# Binding a loop-rich patch on a GNAT acetyltransferase

How can a small helical protein grip a surface that mixes oily side chains, charges and exposed backbone? Covering nonpolar groups is favorable, but polar groups that lose water need new partners. This is the problem posed by a short helix and its neighboring loops on an acetyltransferase (GNAT) domain-containing protein from Cytophagales.

Target sequence: MDEDSSHHHFNIQQATTEHLHLAPRIAATMEESAKARGTGIGKRSPETIAHYIREGKALMAFHHDGRWAGFCYMNEFDNGAMVSNSGLIVAPEFREHGLATLLKKALFDLCREKYPEASVIGITTSPAVMKINTALGFYPTAFSEMPRDEKFWKGCELCVNHDILKRTGRKFCLCTAMRFDPKAKTVSAVNGN

Starting 63-residue minibinder: MKITEEQADIAIVQIKNLPNPEDAIEVFEEMLNVLRERGQEKLYRKLLKAYRDFLAEVERRRQ

Modelled complex:
């Protein structure tokens, strides 16, 4: 009955100070997800969540009945030359409805709106994330094309492959670095698209 | 912690394509150490062959 046309079940909007009361719930959801994976990766404190909300760098998703459904935010690096998509989380009861994809697309659009000259970047081991990024026009790239900002690399400290990144002086890792270049043409342009 | 054969195949391509061949040499050696430490003998031998092929190619370019 309500298949692809049910995208209107969720309202995605920029987070504002009205949403600060949700920071503990969002942080708890991230912690539960991290525990399920058996790692510390993906955890964020309520204070970190609140920080990105106040800075206007976060998106909220709500189900049409008013329940909180999802969250994500962007980070800025190298004086605005690069931005990343971070902190993607979907409330358990709303998973498997395509909300993660909708949030990533909405965040990408917000990144492009706020930082039209910036590359959009990220590092991932997730095939699902790679598929979403590829559909948005990201491509795999070298680690030398990731930010110089130490704030970016601090996020790798809990990765199981951190030893490889450290030993190689950030020249190489088993993760996939992905990049969207605002001025690059994609392969699809070859077909007159 | 276990490196898969697919990851090793991708790694070989990526390391060979690093802009500076001195960096590629360093990364090959570090990855060989990682594979030895993790006890992955089959992948160690695969990477060692790729590294030797790479060194021969670098030497040909310098001559």

Every structure and outcome here comes from computer prediction, and none from measurement.

The binder initially meets the target's Phe172 with helices 1 and 2, while helix 2 also runs past the target's Asp163, Ile164, Arg167, Thr168 and Lys171. Edits always refer to the binder. Each design is built on and compared with the running best, initially the starting sequence.

## Design 1

Does L18W+E37Q confer improved recognition of the target?

No, predicted recognition worsens sharply. The binder's Leu18, on helix 1, only grazes the target's Lys171, while Glu37, on helix 2, forms a salt bridge with the target's Arg167. Tryptophan adds bulk and glutamine removes the charge. Either could matter, but the variant cannot be placed reliably, so its contacts are unknown.

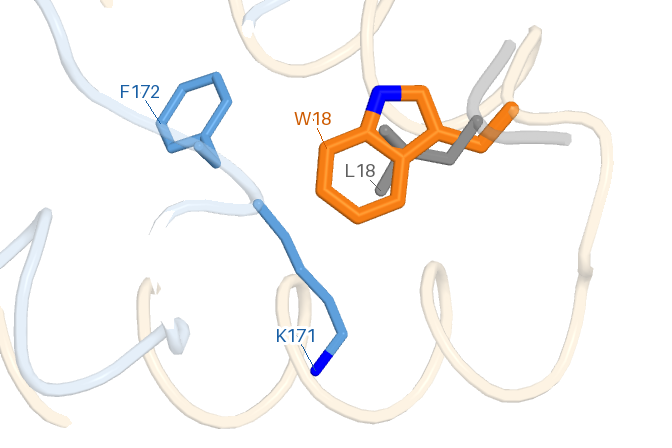
L18W overlaid on the earlier pose near Lys171 and Phe172, with the old side chain gray, the new one orange and target residues blue. Here and below, any dashes link polar atoms that lie close in one sampled model; only those that persist from model to model count as bonds in the text.

## Design 2

Gain, loss or no change from A11V+E30A+M31W?

A large predicted loss. The binder's Ala11 and Met31 both touch the target's Phe172, Met31 also meets Ile164, and Glu30 lies along Arg167. No dependable complex emerges. A rigid tryptophan may not fit where flexible methionine does, though the other edits could be responsible.

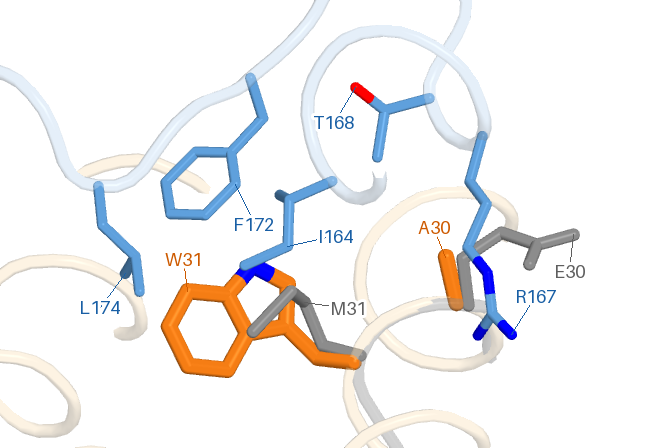
M31W and E30A overlaid on the earlier pose near target Ile164, Arg167, Thr168 and Phe172.

## Design 3

What happens to binding in the I3M+V27L variant?

It likely goes far down. The binder's Ile3, in the opening loop, rests against the target's Leu174, and Val27 on helix 2 meets Thr168 and Phe172. Both replacements stay nonpolar, yet the binder's position becomes uncertain, which suggests that shape matters at one or both sites.

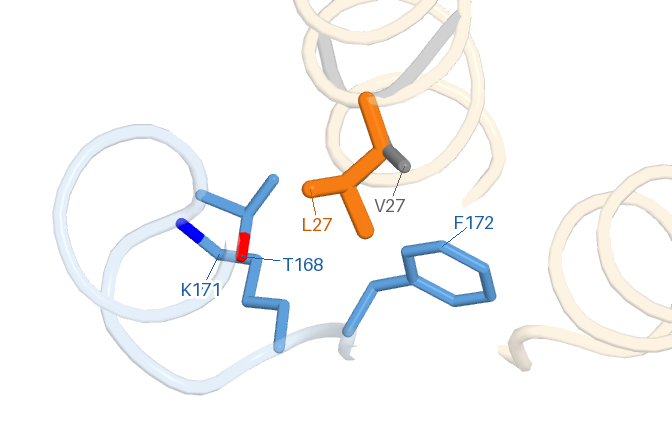
V27L overlaid on the earlier pose near target Thr168, Lys171 and Phe172.

## Design 4

Does E26Q+E30R confer improved recognition of the target?

No, it is predicted to be much poorer. The binder's Glu26 pairs with the target's Lys171, and Glu30 sits against Arg167. Neutralizing one acid and making the other basic plausibly turns attraction into repulsion, though there is no trustworthy pose to check.

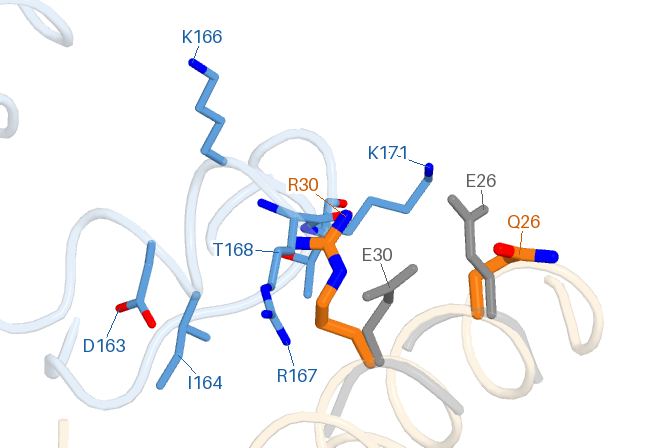
E30R and E26Q overlaid on the earlier pose near target Arg167, Thr168 and Lys171.

## Design 5

Gain, loss or no change from A11K+V34T+E37D?

A steep loss in predicted binding. The edits put a charge where the binder's Ala11 touches the target's Phe172, add a hydroxyl where Val34 meets Ile164 and Arg167, and shorten the acid that reaches Arg167. Any of these could be costly, and the modelled complex is too uncertain to separate them.

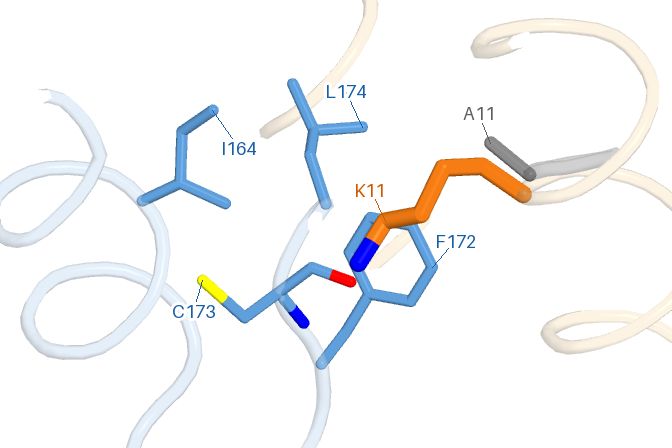
A11K overlaid on the earlier pose near target Ile164, Phe172 and Leu174.

## Design 6

What happens to binding in the Q14K+A56E variant?

It likely goes up, and this becomes the running best. Like the glutamine before it, Lys14 on the binder's helix 1 lies against the target's Phe172, but it also hydrogen-bonds to the backbone of Cys173 and Cys175. Lysine suits such a spot, with a hydrocarbon stem for the ring and an amino tip for backbone carbonyls.

The binder's Arg38 also gains a hydrogen bond to the target's Asn161. Position 56, on helix 3, has no lasting target contact before or after, so Q14K is the likelier cause.

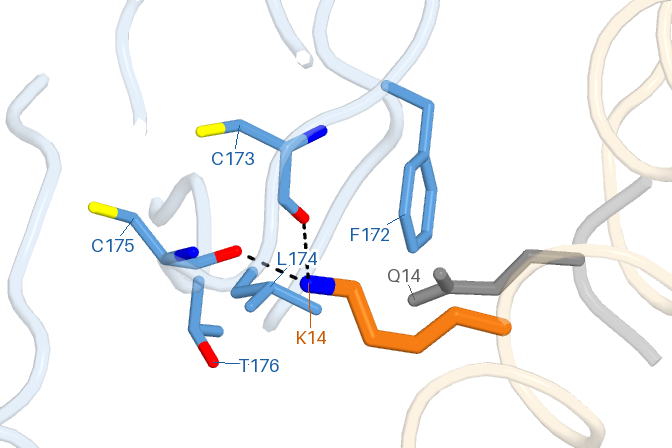
Q14K beside target Phe172, Cys173, Leu174, Cys175 and Thr176.

## Design 7

Does A11V+K14M confer improved recognition of the target?

No, modelled recognition falls a long way. Both new side chains still touch the target's Phe172, but methionine cannot donate the hydrogen bonds that lysine makes to Cys173 and Cys175. That is a plausible cause, although Val11 may contribute.

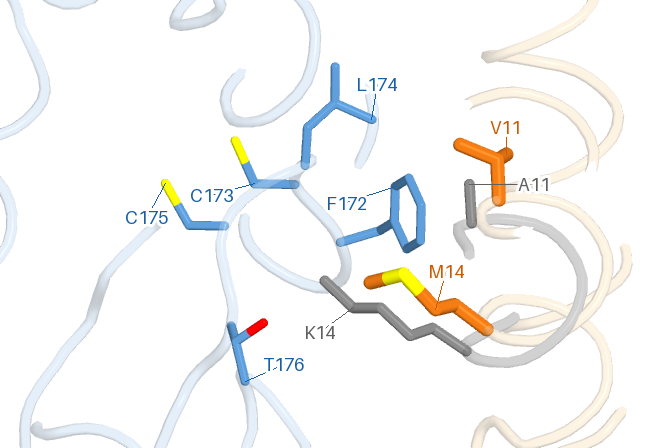
K14M and A11V beside target residues Phe172 through Thr176.

## Design 8

Gain, loss or no change from A11T+E30D?

A predicted loss. The binder's Thr11 keeps alanine's contact with the target's Phe172. In the running best, Glu30 forms a salt bridge with the target's Arg167, whereas Asp30 touches Arg167 and Thr168 without one. The shorter acid may lack the reach, and threonine's hydroxyl may sit poorly beside the ring.

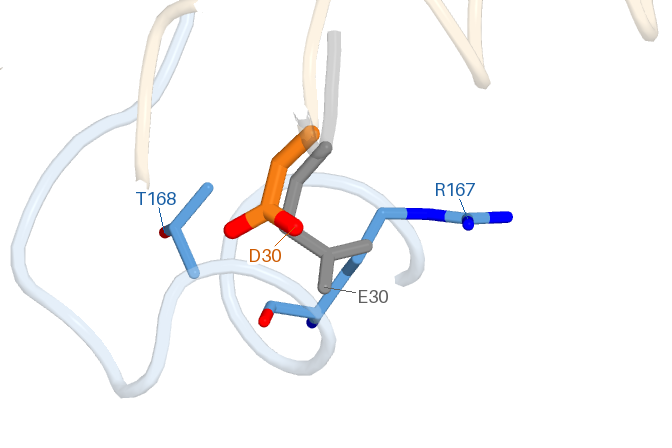
E30D beside target Arg167 and Thr168.

## Design 9

What happens to binding in the I3P+E30A variant?

It likely drops substantially. Proline at binder position 3 gives up isoleucine's contact with the target's Leu174. Ala30 still touches the target's Arg167 but has no charge to pair with it. A nonpolar contact and a salt bridge vanish together, so their shares of the loss are unknown.

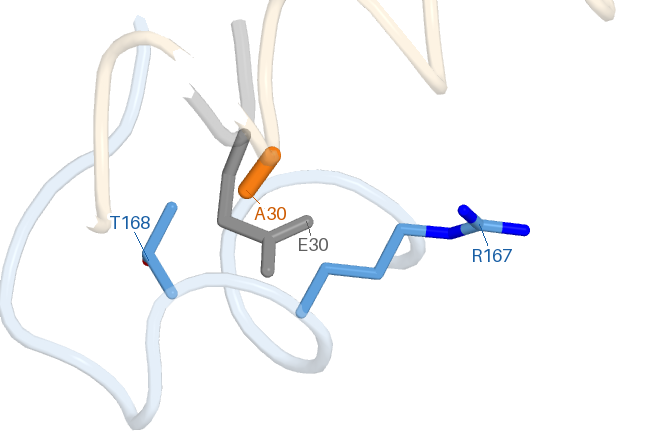
E30A beside target Arg167 and Thr168.

## Design 10

Does M1S+A11L+K14R confer improved recognition of the target?

No; predicted recognition is essentially unaffected, and the running best stands. The binder's Arg14 keeps lysine's contacts and adds a hydrogen bond to the backbone of the target's Leu174. Leu11 stays against Phe172, while Ser1 only brushes Val160 and Asn161, loosening methionine's contact with Val160.

Gains and losses may cancel. Still, arginine appears able to stand in for lysine, and position 11 can hold something larger than alanine.

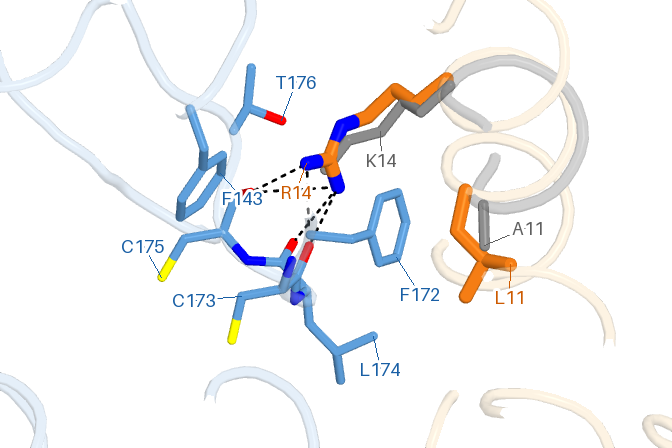
K14R and A11L beside target Phe143 and residues Phe172 through Thr176.

## Design 11

Gain, loss or no change from K14A+V27E?

A heavy predicted loss. Alanine removes the binder's side-chain link to the target backbone at Cys173 and Cys175. Glutamate puts a charge where Val27 nestles against the target's Thr168 and Phe172. Both seem unfavorable, but no convincing pose is available to tell them apart.

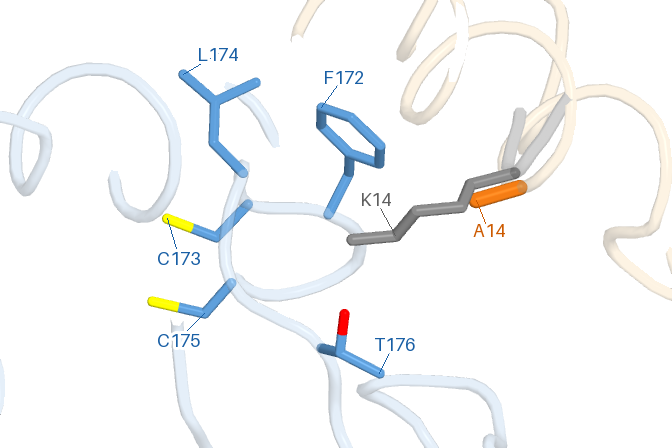
K14A overlaid on the earlier pose near target residues Phe172 through Thr176.

## Design 12

What happens to binding in the I3V+A11F+E26D variant?

It likely falls sharply. The binder's Phe11 reaches the target's Leu174 as well as Phe172, but the smaller Val3 now only skims Leu174, and Asp26 loses glutamate's salt bridge with Lys171. The shortened side chains may cost more than the ring adds, or the ring itself may fit badly.

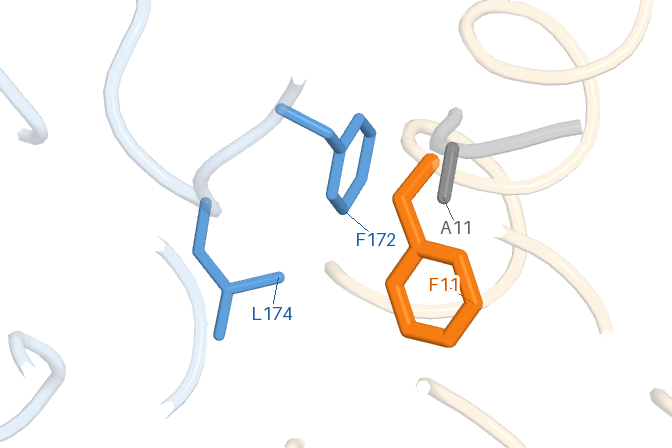
A11F beside target Phe172 and Leu174.

## Design 13

Does Q7Y+L18Y confer improved recognition of the target?

No, recognition is expected to worsen greatly. Gln7 and Leu18, on the binder's helix 1, make only glancing contact with the target's Leu174 and Lys171, respectively. With tyrosines there, the complex cannot be modelled with confidence. Such light contacts do not explain the result, though crowding is possible.

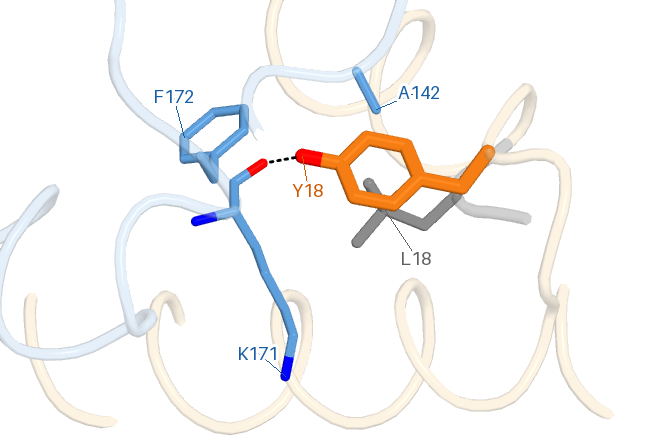
L18Y near target Ala142, Lys171 and Phe172.

## Design 14

Gain, loss or no change from I25K+E56A?

No appreciable change is predicted, so the running best stays. Neither binder position, on helices 2 and 3, holds a contact with the target before or after. Restoring Ala56 at no apparent cost supports Q14K as the source of the gain in design 6.

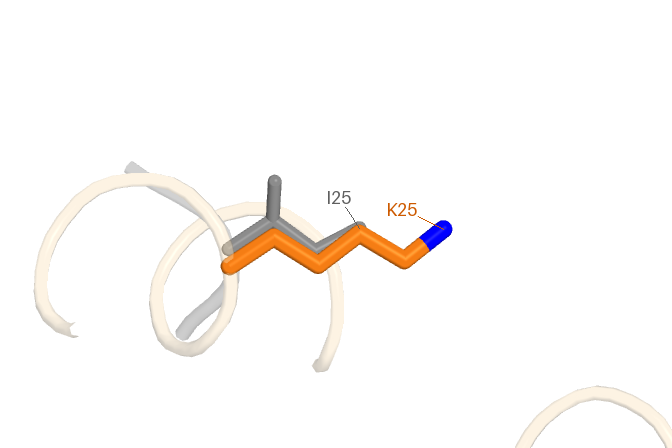
I25K, with no target residue close enough to be drawn.

## Design 15

What happens to binding in the K14L+D23K variant?

It likely goes far down, and the binder's placement becomes unreliable. Leucine cannot reproduce Lys14's hydrogen bonds to the target backbone. The binder's Asp23, on helix 2, forms a salt bridge with the target's Lys171, so a lysine there would presumably be repelled.

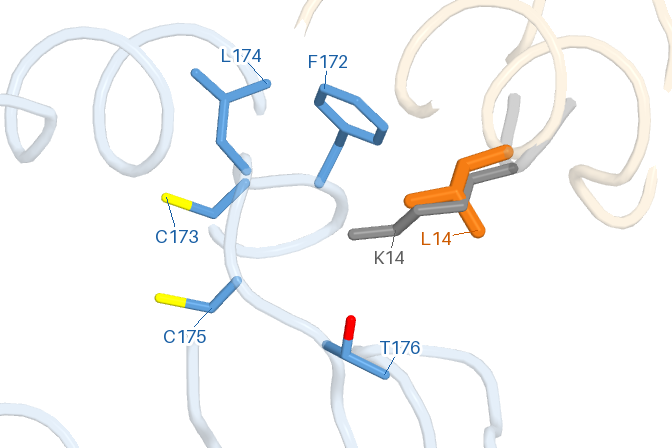
K14L overlaid on the earlier pose near target residues Phe172 through Thr176.

## Design 16

Does I3Y+D23Y+V27L confer improved recognition of the target?

No, predicted recognition is much weaker. All three edits enlarge binder side chains already in contact with the target: Ile3 at Leu174, Asp23 at Lys171, and Val27 at Thr168 and Phe172. The Asp23 charge also disappears. No credible pose results, as with the earlier design containing V27L, but that edit is never tested alone.

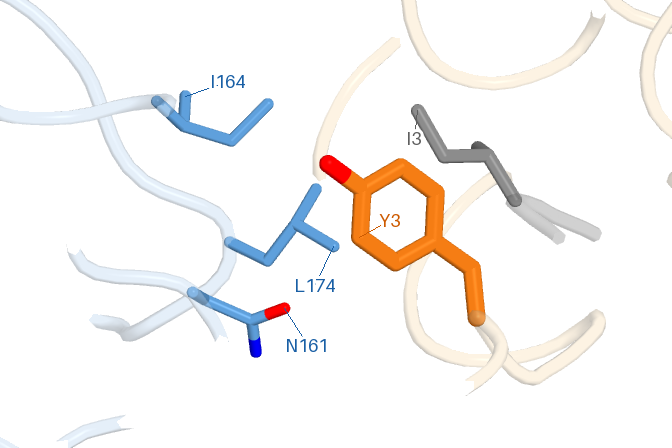
I3Y overlaid on the earlier pose near target Asn161, Ile164 and Leu174.

## Design 17

Gain, loss or no change from P19L+I25K+N33H?

A predicted gain, making this the running best. In the loop between the binder's helices 1 and 2, Leu19 lightly touches the target's Ala142 and Lys171, where proline has no stable contact. Lys25 stays off the target, and His33 grazes Arg167 just as asparagine does.

The larger shifts lie elsewhere. The binder's Leu18 settles against the target's Pro140 and Thr141, Lys14 adds a hydrogen bond to the Leu174 backbone, and Val34 loses contact with Arg167. Removing proline may let the end of helix 1 adjust, though no design isolates that edit.

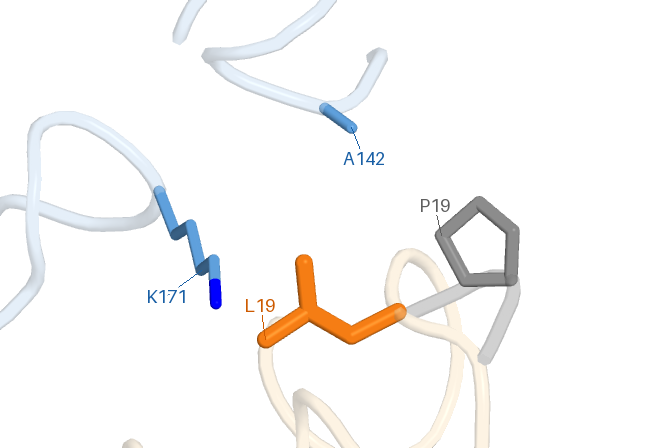
P19L beside target Ala142 and Lys171, with the old binder overlaid on the new pose.

## What the target wants

Design 17 is the overall best, carrying Q14K+A56E and P19L+I25K+N33H. Its interface is modelled with confidence, and its predicted binding is far better than the starting design's.

Final sequence: MKITEEQADIAIVKIKNLLNPEDAKEVFEEMLHVLRERGQEKLYRKLLKAYRDFLEEVERRRQ

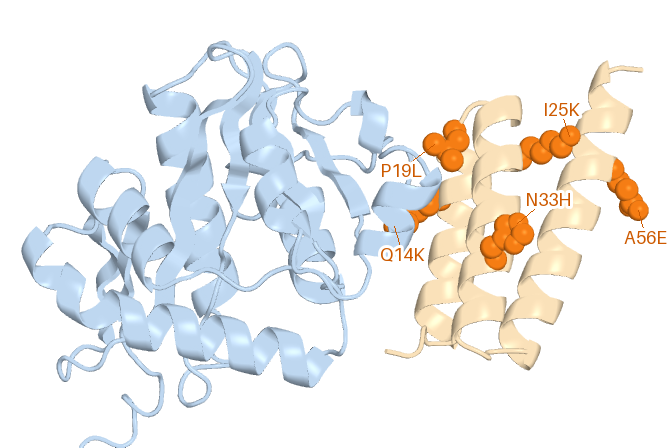
The whole final complex, with the target pale blue, the binder pale orange and side chains that differ from the start as orange spheres.

The predictions favor a close nonpolar fit around the target's Phe172, supplied by the binder's Ala11, Ile15, Val27 and Met31. Around this center, binder Ile3 covers target Leu174, Met1 meets Val160, Val34 meets Ile164, and Leu18 rests on Pro140 and Thr141.

At binder position 14, they favor a long, positively charged hydrogen-bond donor, lysine or arginine, that lies along Phe172 and reaches the target backbone from Cys173 to Cys175. On helix 2, they favor complementary charges: binder Asp23 and Glu26 for target Lys171, Glu30 and Glu37 for Arg167, and Arg38 for Asp163, with a hydrogen bond to Asn161.

Because edits always come in groups, the cautions are inferences. The predictions argue against nonpolar residues at binder position 14, against shortening, neutralizing or reversing the interface acids, and against replacing Ile3 or Val27. They also discourage new aromatic rings at positions 11, 18 and 31, and charges beside Phe172 at positions 11 and 27. Positions 25 and 56, away from the target, appear more forgiving.